# Mutating a nanobody against a barrier-to-autointegration factor-like protein

Our target is a barrier-to-autointegration factor-like protein from *Mercenaria mercenaria*.

Target sequence: MPSKKVKKFASEPVGNKHVSEVGGIGEKFGKQLEEEDYEYAKDLLIEFMRLGETERRFKRFLGKLLPRANTKHIQDCYESVAGWCDNYPKEKYLLLYPKHESEE

Starting nanobody, numbered sequentially along the chain: QVQLVESGGGLVQAGGSLRLSCAASGFTVNNYNMYWYRQAPGKEREWVAAILPGSDIAEYADSVKGRFTISRDNAKNTVYLQMNSLKPEDTAVYYCYVRINGEYWGQGTQVTVSA

Co-folded model of the target and the binder:
Amino acid sequence: MPSKKVKKFASEPVGNKHVSEVGGIGEKFGKQLEEEDYEYAKDLLIEFMRLGETERRFKRFLGKLLPRANTKHIQDCYESVAGWCDNYPKEKYLLLYPKHESEE
Amino acid sequence: QVQLVESGGGLVQAGGSLRLSCAASGFTVNNYNMYWYRQAPGKEREWVAAILPGSDIAEYADSVKGRFTISRDNAKNTVYLQMNSLKPEDTAVYYCYVRINGEYWGQGTQVTVSA
Repeated sequence: MPSKKVKKFASEPVGNKHVSEVGGIGEKFGKQLEEEDYEYAKDLLIEFMRLGETERRFKRFLGKLLPRANTKHIQDCYESVAGWCDNYPKEKYLLLYPKHESEE
Repeated sequence: QVQLVESGGGLVQAGGSLRLSCAASGFTVNNYNMYWYRQAPGKEREWVAAILPGSDIAEYADSVKGRFTISRDNAKNTVYLQMNSLKPEDTAVYYCYVRINGEYWGQGTQVTVSA
């Protein structure tokens, strides 16, 4: 059964949620991610898209950053991030390519 | 059902050009990020190019920037990869990719660039 944290994250707008609101990411792993410049949940969403939206590349990235995370932590984080992107297909592109260009 | 079929690969000399096609069915290509990936012998599959939905905005890996161009023909529901100034290092199987509640890959098309 997917955790309540995974379901909650994937079903709500991301805004400026802290990275520890992502399923599988608690206080300890959240601090480790902050130290690697992943303070906000949106930073992981952006990274997932920059890695080309594949489970394999994202889980490998997580495993390198969080070597003590078990397979459930990694799976929950992936499901939160991928689930959010699947539920917000247009909004995810705005995170990656915001409409701030002056030539508009 | 979602299907991706690549074509246009072949053998070409260094400095040459090829155009790859990815014919899609089961979805509208203009509604999703469409990607090209490649996998060289003995290496992991790597991202090459992406084209955003509803726009001509594209992104490229540094190794192909300025030489490759991704494009889309919405009437044919097809994505292309124009590859110019090919190098032996570009030798790989090229894959079309889309994420729609899961991962969908084409069968791949072989590109071989001889010195």

Structures and outcomes here are computed rather than measured, with each effect judged by how a model that predicts structures scores one interface against another.

## Trial 1: Y35H

We begin with Y35H in CDR1, which is expected to enhance affinity. The binder's Tyr35 packs against the target's loop residues Gly52 and Glu53 and hydrogen bonds to the glutamate. His35 keeps that bond and the Gly52 contact, but stops packing on Glu53. Perhaps the smaller ring supplies the same polar partner with less crowding. This design becomes the parent, the running best on which we build.

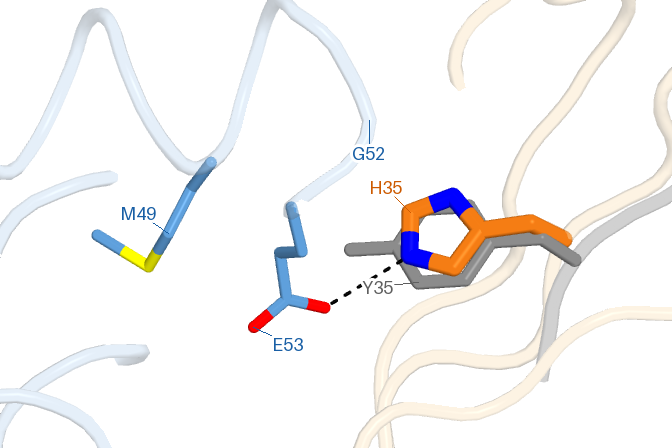
Y35H, with the old side chain in gray, the new one in orange, and target Met49, Gly52 and Glu53 in blue. Dashes in these pictures mark polar contacts in a single prediction; the text follows the consensus of the predictions, so the two can differ.

## Trial 2: H35Y + P53M + R99N

H35Y + P53M + R99N gives a far poorer predicted binder, and the model cannot place it reliably. Besides undoing the histidine, it replaces CDR2's Pro53, which rests on target Tyr93. Now look at Arg99 in CDR3: it packs against target Phe48 and Glu53, hydrogen bonds to Tyr78 and forms a salt bridge with Asp86. A short, neutral asparagine is unlikely to do all that, though we cannot separate the three mutations.

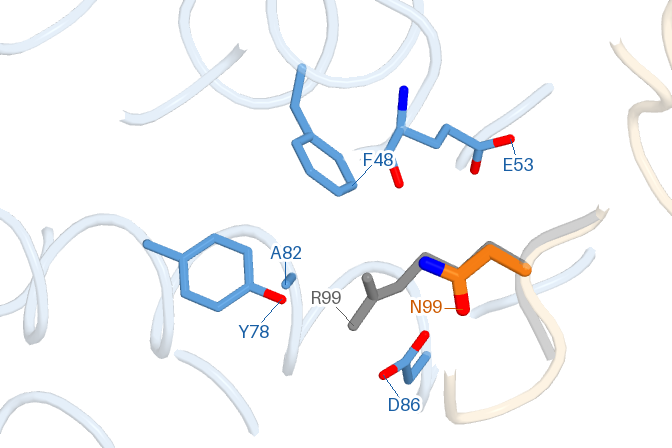
R99N overlaid on the parent's pose, among target Phe48, Glu53, Tyr78 and Asp86.

## Trial 3: L52Q + P53K + R99T

By the score, L52Q + P53K + R99T is greatly inferior, again with an uncertain pose. In the parent's CDR2, Leu52 and Pro53 lie against the target's helical Tyr97 and Tyr93, respectively. Polar replacements may suit those rings less well, while threonine lacks the reach and charge of Arg99. Any of these could matter.

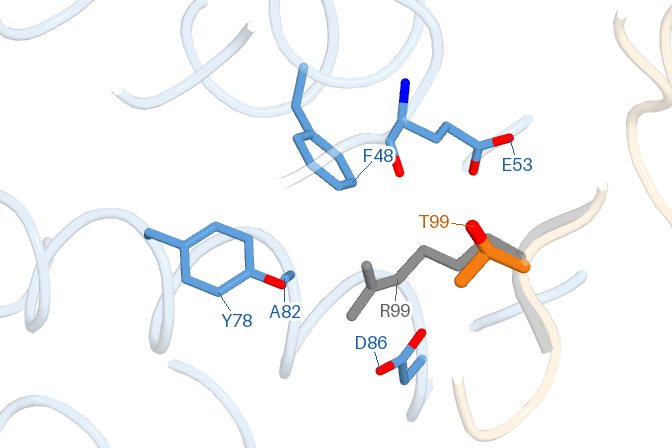
R99T placed on the parent's pose, with target Phe48, Glu53, Tyr78 and Asp86.

## Trial 4: Y32A

Next comes Y32A in CDR1, and it is expected to reduce affinity sharply. The binder's Tyr32 only grazes target Tyr93, and so does alanine, so the contacts do not explain the loss. The tyrosine might support the shape of the binder's own loops.

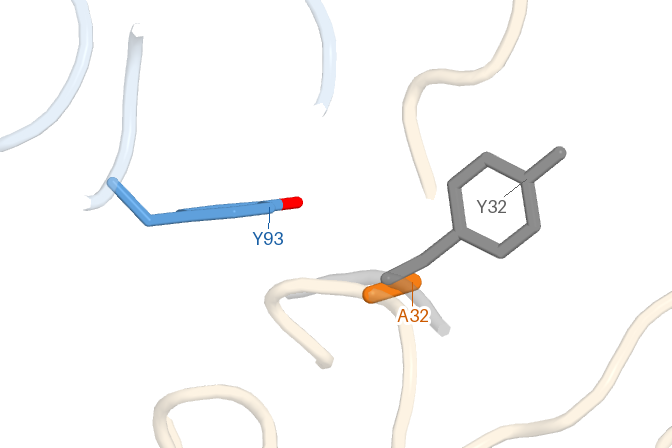
Y32A beside target Tyr93.

## Trial 5: Y32A + N33W + N101L

Y32A + N33W + N101L is also a much poorer predicted binder, this time with no dependable pose. The parent's Asn33 in CDR1 hydrogen bonds to target Glu53 and meets Tyr93 through packing and a backbone hydrogen bond. Tryptophan may be too bulky there. Asn101 in CDR3 only brushes target Asp86. Since Y32A is costly alone, we learn little about its companions.

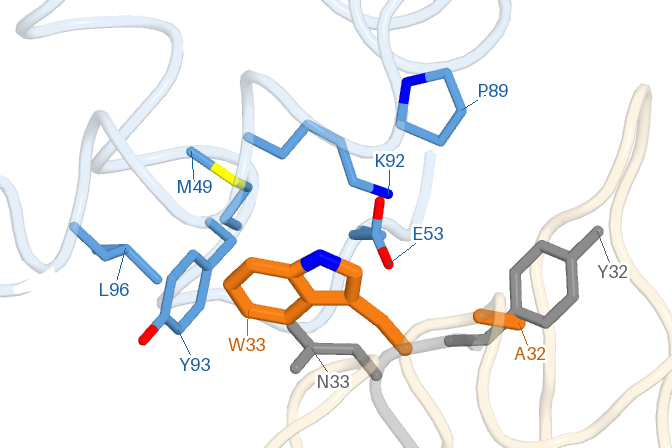
N33W and Y32A near target Met49, Glu53, Tyr93 and Leu96.

## Trial 6: N101Y

N101Y is expected to leave affinity about unchanged. Where asparagine hardly reaches the target, tyrosine packs on Asp86 and hydrogen bonds to its backbone and to Asn87. The binder's framework Tyr37 also picks up target Thr54. So extra contacts need not bring a predicted gain, and we keep the parent.

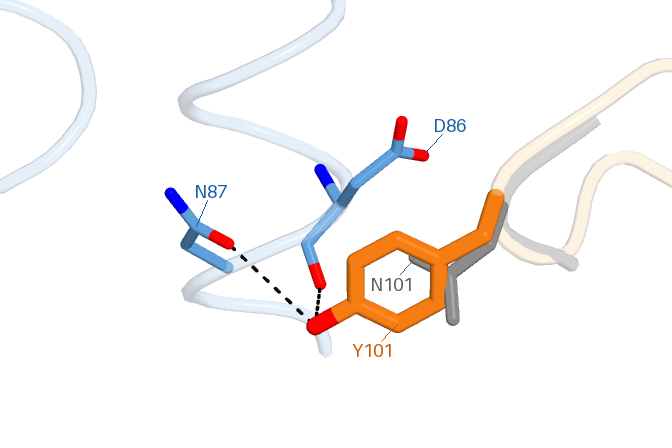
N101Y with target Asp86 and Asn87.

## Trial 7: I57V

With I57V in CDR2, the design is about level with the parent by the score. Both isoleucine and valine pack on target Tyr97, which suggests that the smaller branched side chain covers enough of the ring. Ile57 stays.

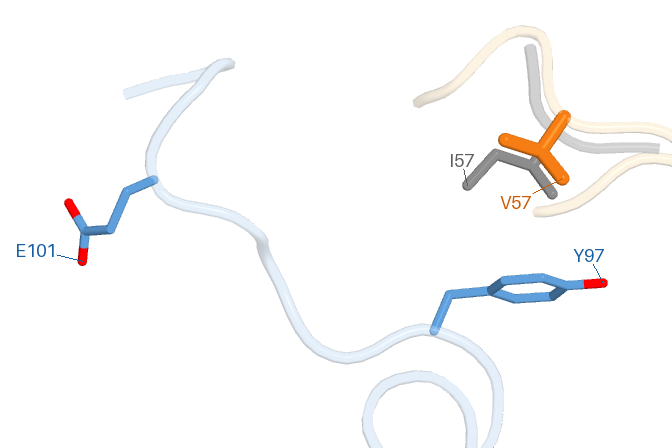
I57V alongside target Tyr97 and Glu101.

## Trial 8: Y32F + L52F + N101D

The combination Y32F + L52F + N101D makes a poorer predicted binder. Phe52 extends leucine's contact with target Tyr97 to Tyr93 and Leu96 as well. But the binder's Phe32 and Asp101 make no consistent target contact, and its Asn33 loses the backbone hydrogen bond to Tyr93. Those losses may outweigh the broader packing, though we cannot assign them to one mutation.

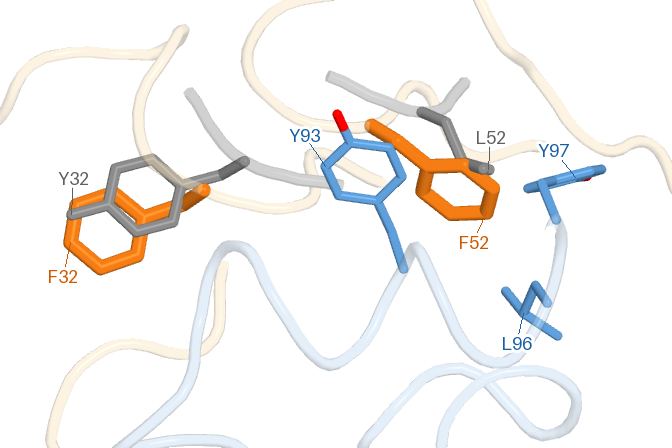
L52F and Y32F with target Tyr93, Leu96 and Tyr97.

## Trial 9: N101D

What about N101D alone? It is expected to reduce affinity greatly, and the model no longer settles on a pose. Aspartate is nearly the same shape as asparagine, but puts a negative charge near target Asp86, so repulsion is a reasonable inference. The contacts do not tell us why the same mutation does less harm in the company it has in trial 8.

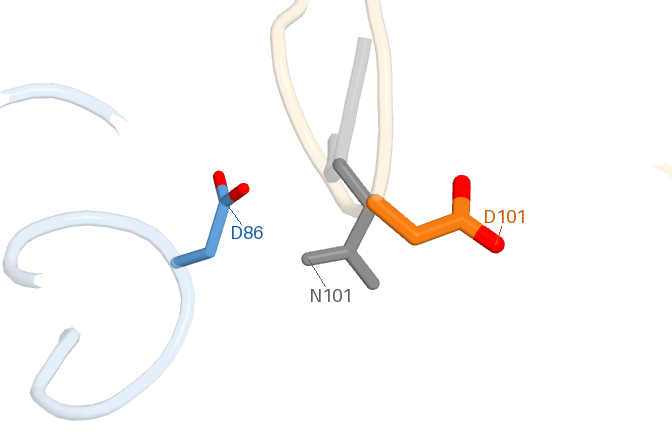
N101D next to target Asp86.

## Trial 10: N31K + N33D + I57Y

N31K + N33D + I57Y comes out far inferior by the score, without a trustworthy pose. In the parent, CDR1's Asn31 just skims target Tyr93, and Ile57 packs on target Tyr97, where a tyrosine would need more room. N33D turns a hydrogen bond partner of target Glu53 into a like charge. That is a plausible problem, but it is not tested alone.

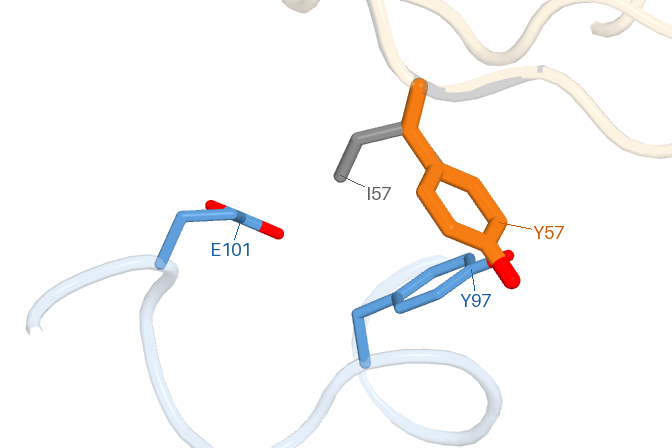
I57Y superimposed on the parent's pose, near target Tyr97 and Glu101.

## Trial 11: I57N + N101K + E103L

We get a much poorer predicted binder from I57N + N101K + E103L, and its placement is unclear. CDR3's Glu103 packs on target Thr54 and hydrogen bonds to the backbone of Glu55, a bond that a leucine side chain cannot make. Asn57 offers target Tyr97 less nonpolar surface than isoleucine does. Lys101 could complement target Asp86, but any benefit is hidden here.

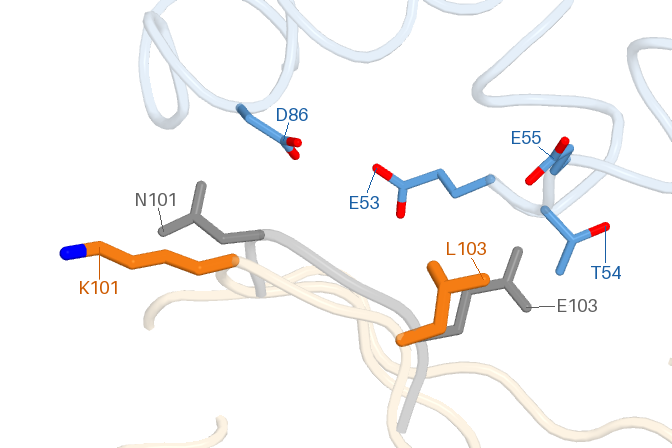
E103L and N101K set on the parent's pose, with target Glu53, Thr54, Glu55 and Asp86.

## Trial 12: Y32W + Y97S + R99I

Y32W + Y97S + R99I is expected to reduce affinity severely, and no convincing pose emerges. The binder's own Tyr97, in CDR3, packs on target Glu53 and Thr54 and hydrogen bonds to the Glu53 backbone. Serine keeps a hydroxyl but probably cannot span that distance. Ile99 cannot pair with target Asp86, and Trp32 enlarges an already sensitive position, so we have several suspects.

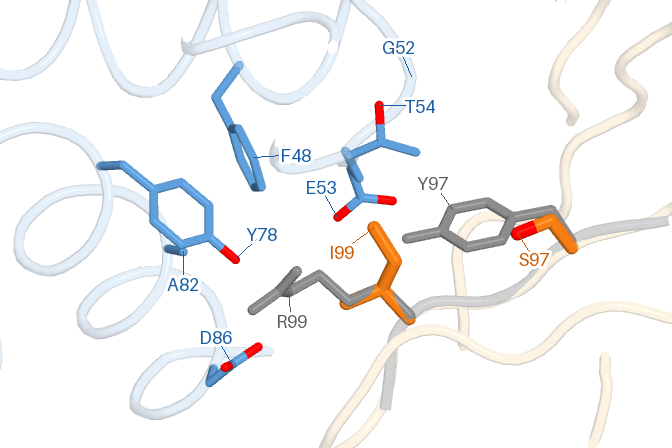
R99I and Y97S mapped onto the parent's pose, with target Phe48, Glu53, Thr54, Tyr78 and Asp86.

## Trial 13: N33S + R99K + N101H

Now consider N33S + R99K + N101H, which is far inferior by the score and has no reliable pose. Lysine preserves the charge of Arg99, but lacks the flat, branched tip that helps arginine engage target Tyr78 and Asp86 together. Charge alone may be insufficient. However, Ser33 may also fall short of target Glu53, and the effect of His101 near Asp86 is unknown.

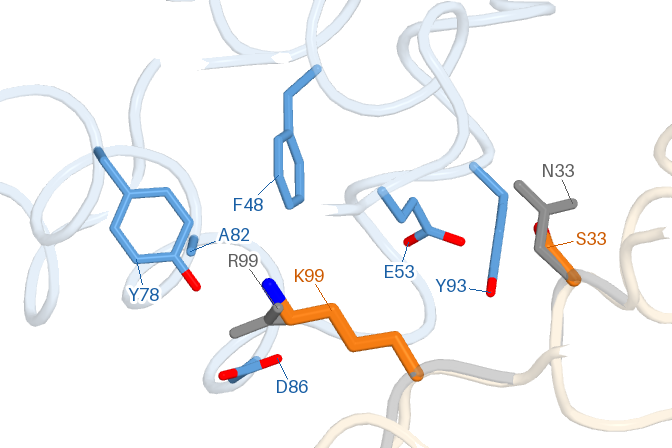
R99K and N33S overlaid on the parent's pose, with target Phe48, Glu53, Tyr78, Asp86 and Tyr93.

## Trial 14: R99Y

On its own, R99Y yields a far poorer predicted binder that the model cannot position with confidence. Here the arginine's role is isolated. Tyrosine can pack and hydrogen bond, but it cannot form the salt bridge to target Asp86, and its rigid ring may fit badly by Phe48 and Glu53. The site appears to favor arginine's combination of length, charge and hydrogen bonding.

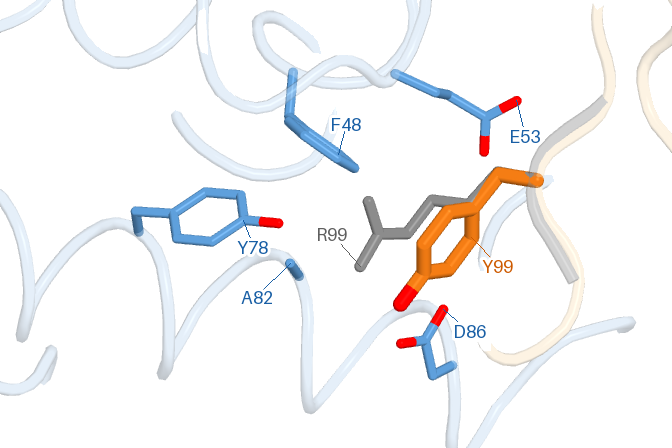
R99Y laid on the parent's pose, among target Phe48, Glu53, Tyr78 and Asp86.

## Trial 15: Y32L + P53Y + R99N

For Y32L + P53Y + R99N, we expect a large reduction in affinity, and the pose is unresolved. Losing Arg99 and its bonds to target Tyr78 and Asp86 could be enough. The other mutations remove the binder's aromatic ring at 32 and put a bulky one at 53, both near target Tyr93, and may add to the cost.

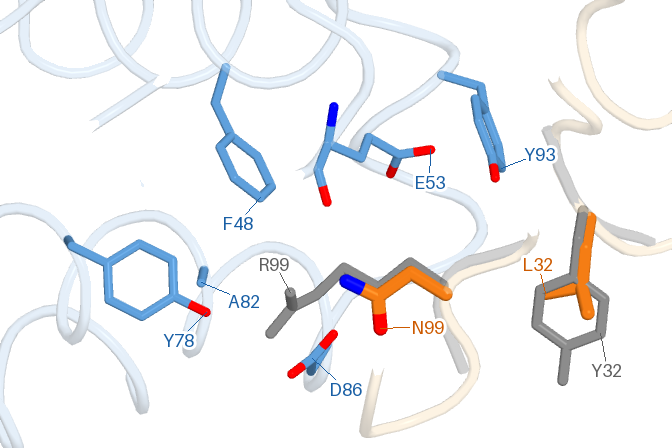
R99N and Y32L placed on the parent's pose, with target Phe48, Tyr78, Asp86 and Tyr93.

## Trial 16: L52Y + P53A + N101K

L52Y + P53A + N101K gives a better predicted binder. Tyr52 keeps leucine's packing on target Tyr97 and adds Leu96. Ala53 still rests on target Tyr93 and gains a backbone hydrogen bond to target Tyr97, possibly because replacing proline frees a backbone NH. Lys101 packs on target Asp86, a sensible match of charges, although no salt bridge appears.

Elsewhere, the binder's Asn33 gains packing on target Glu53, and its Tyr37 on target Thr54. We cannot credit any single mutation, and all three join His35 in the new parent.

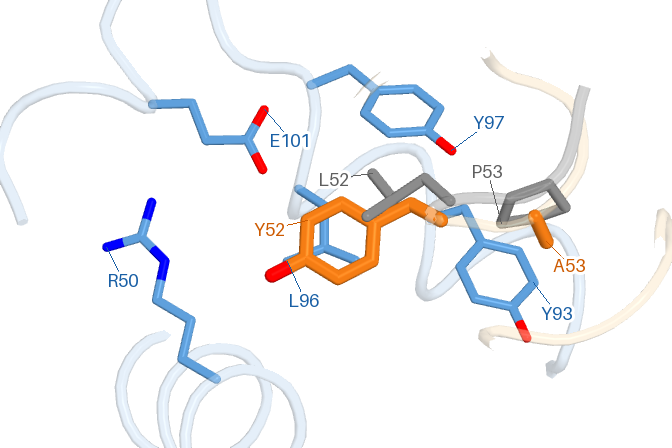
L52Y and P53A with target Arg50, Tyr93, Leu96 and Tyr97.

## Trial 17: N31V + H35N + Y52S

Against this parent, N31V + H35N + Y52S is greatly inferior by the score, with no well-defined pose. Serine gives up the ring that covers target Leu96 and Tyr97, and asparagine may not reach target Glu53 as His35 does. Val31 replaces a residue that scarcely meets target Tyr93. The first two explanations seem likelier, but neither is isolated.

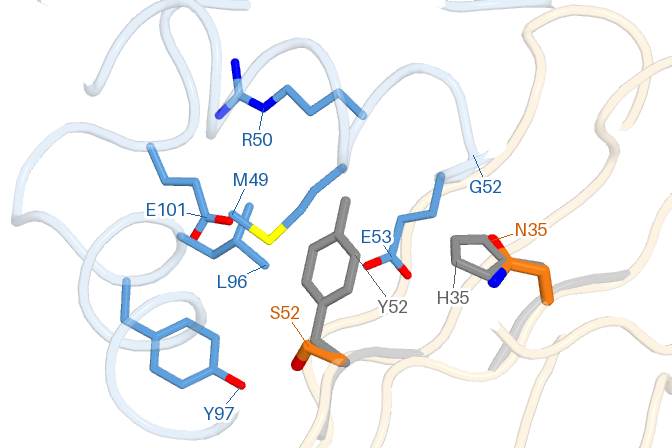
H35N and Y52S superimposed on the parent's pose, with target Gly52, Glu53, Leu96 and Tyr97.

## Trial 18: Y52W + S55G + R99N

Y52W + S55G + R99N is expected to reduce affinity substantially, and the pose is again uncertain. Trp52 brings a larger ring to target Leu96 and Tyr97, while glycine removes the side chain of CDR2's Ser55, which also sits against target Tyr97. With Arg99 and its salt bridge gone too, we cannot judge either CDR2 mutation.

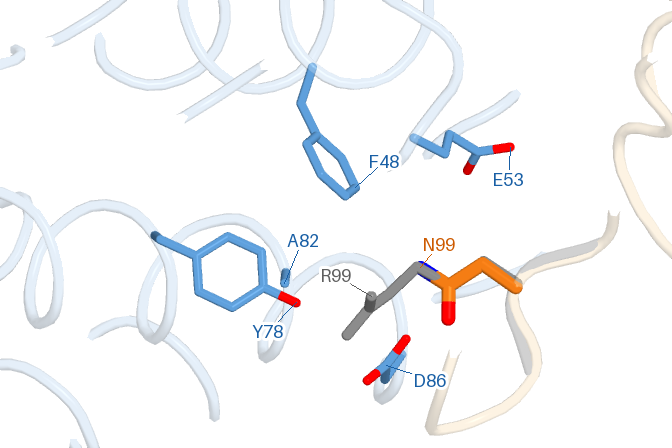
R99N mapped onto the parent's pose, among target Phe48, Glu53, Tyr78 and Asp86.

## What this target wants from a binder

The best design comes from trial 16 and carries Y35H + L52Y + P53A + N101K. It is a far better predicted binder than the start, with moderate confidence in its modelled interface.

Final sequence: QVQLVESGGGLVQAGGSLRLSCAASGFTVNNYNMHWYRQAPGKEREWVAAIYAGSDIAEYADSVKGRFTISRDNAKNTVYLQMNSLKPEDTAVYYCYVRIKGEYWGQGTQVTVSA

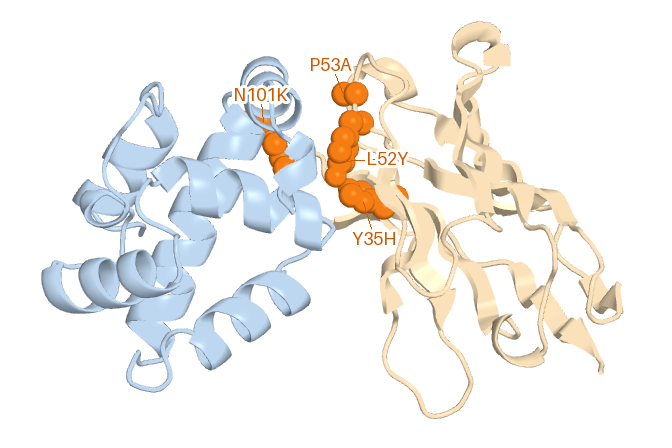
The whole final complex, with the target in pale blue, the binder in pale orange and the side chains that differ from the start as orange spheres.

Above all, the predictions favor arginine at binder position 99, reaching target Phe48, Glu53, Tyr78 and Asp86. Every variant lacking it loses a reliable pose.

Along the target loop from Gly52 to Thr54, they favor side chains that both pack and hydrogen bond: the binder's Asn33, His35, Tyr37, Tyr97 and Glu103, with histidine preferred to tyrosine at 35. Framework Trp105 adds packing, while the binder's Glu44 and Glu59 form salt bridges with target Arg60 and Arg50.

On the target helix bearing Tyr93, Leu96 and Tyr97, the favored binder has tyrosine at 52 and alanine at 53, a pair tested only together with Lys101. Either isoleucine or valine serves at 57.

The predictions argue against aspartate at binder position 101, beside target Asp86, and against trimming Tyr32 to alanine, however slight its contact with the target looks.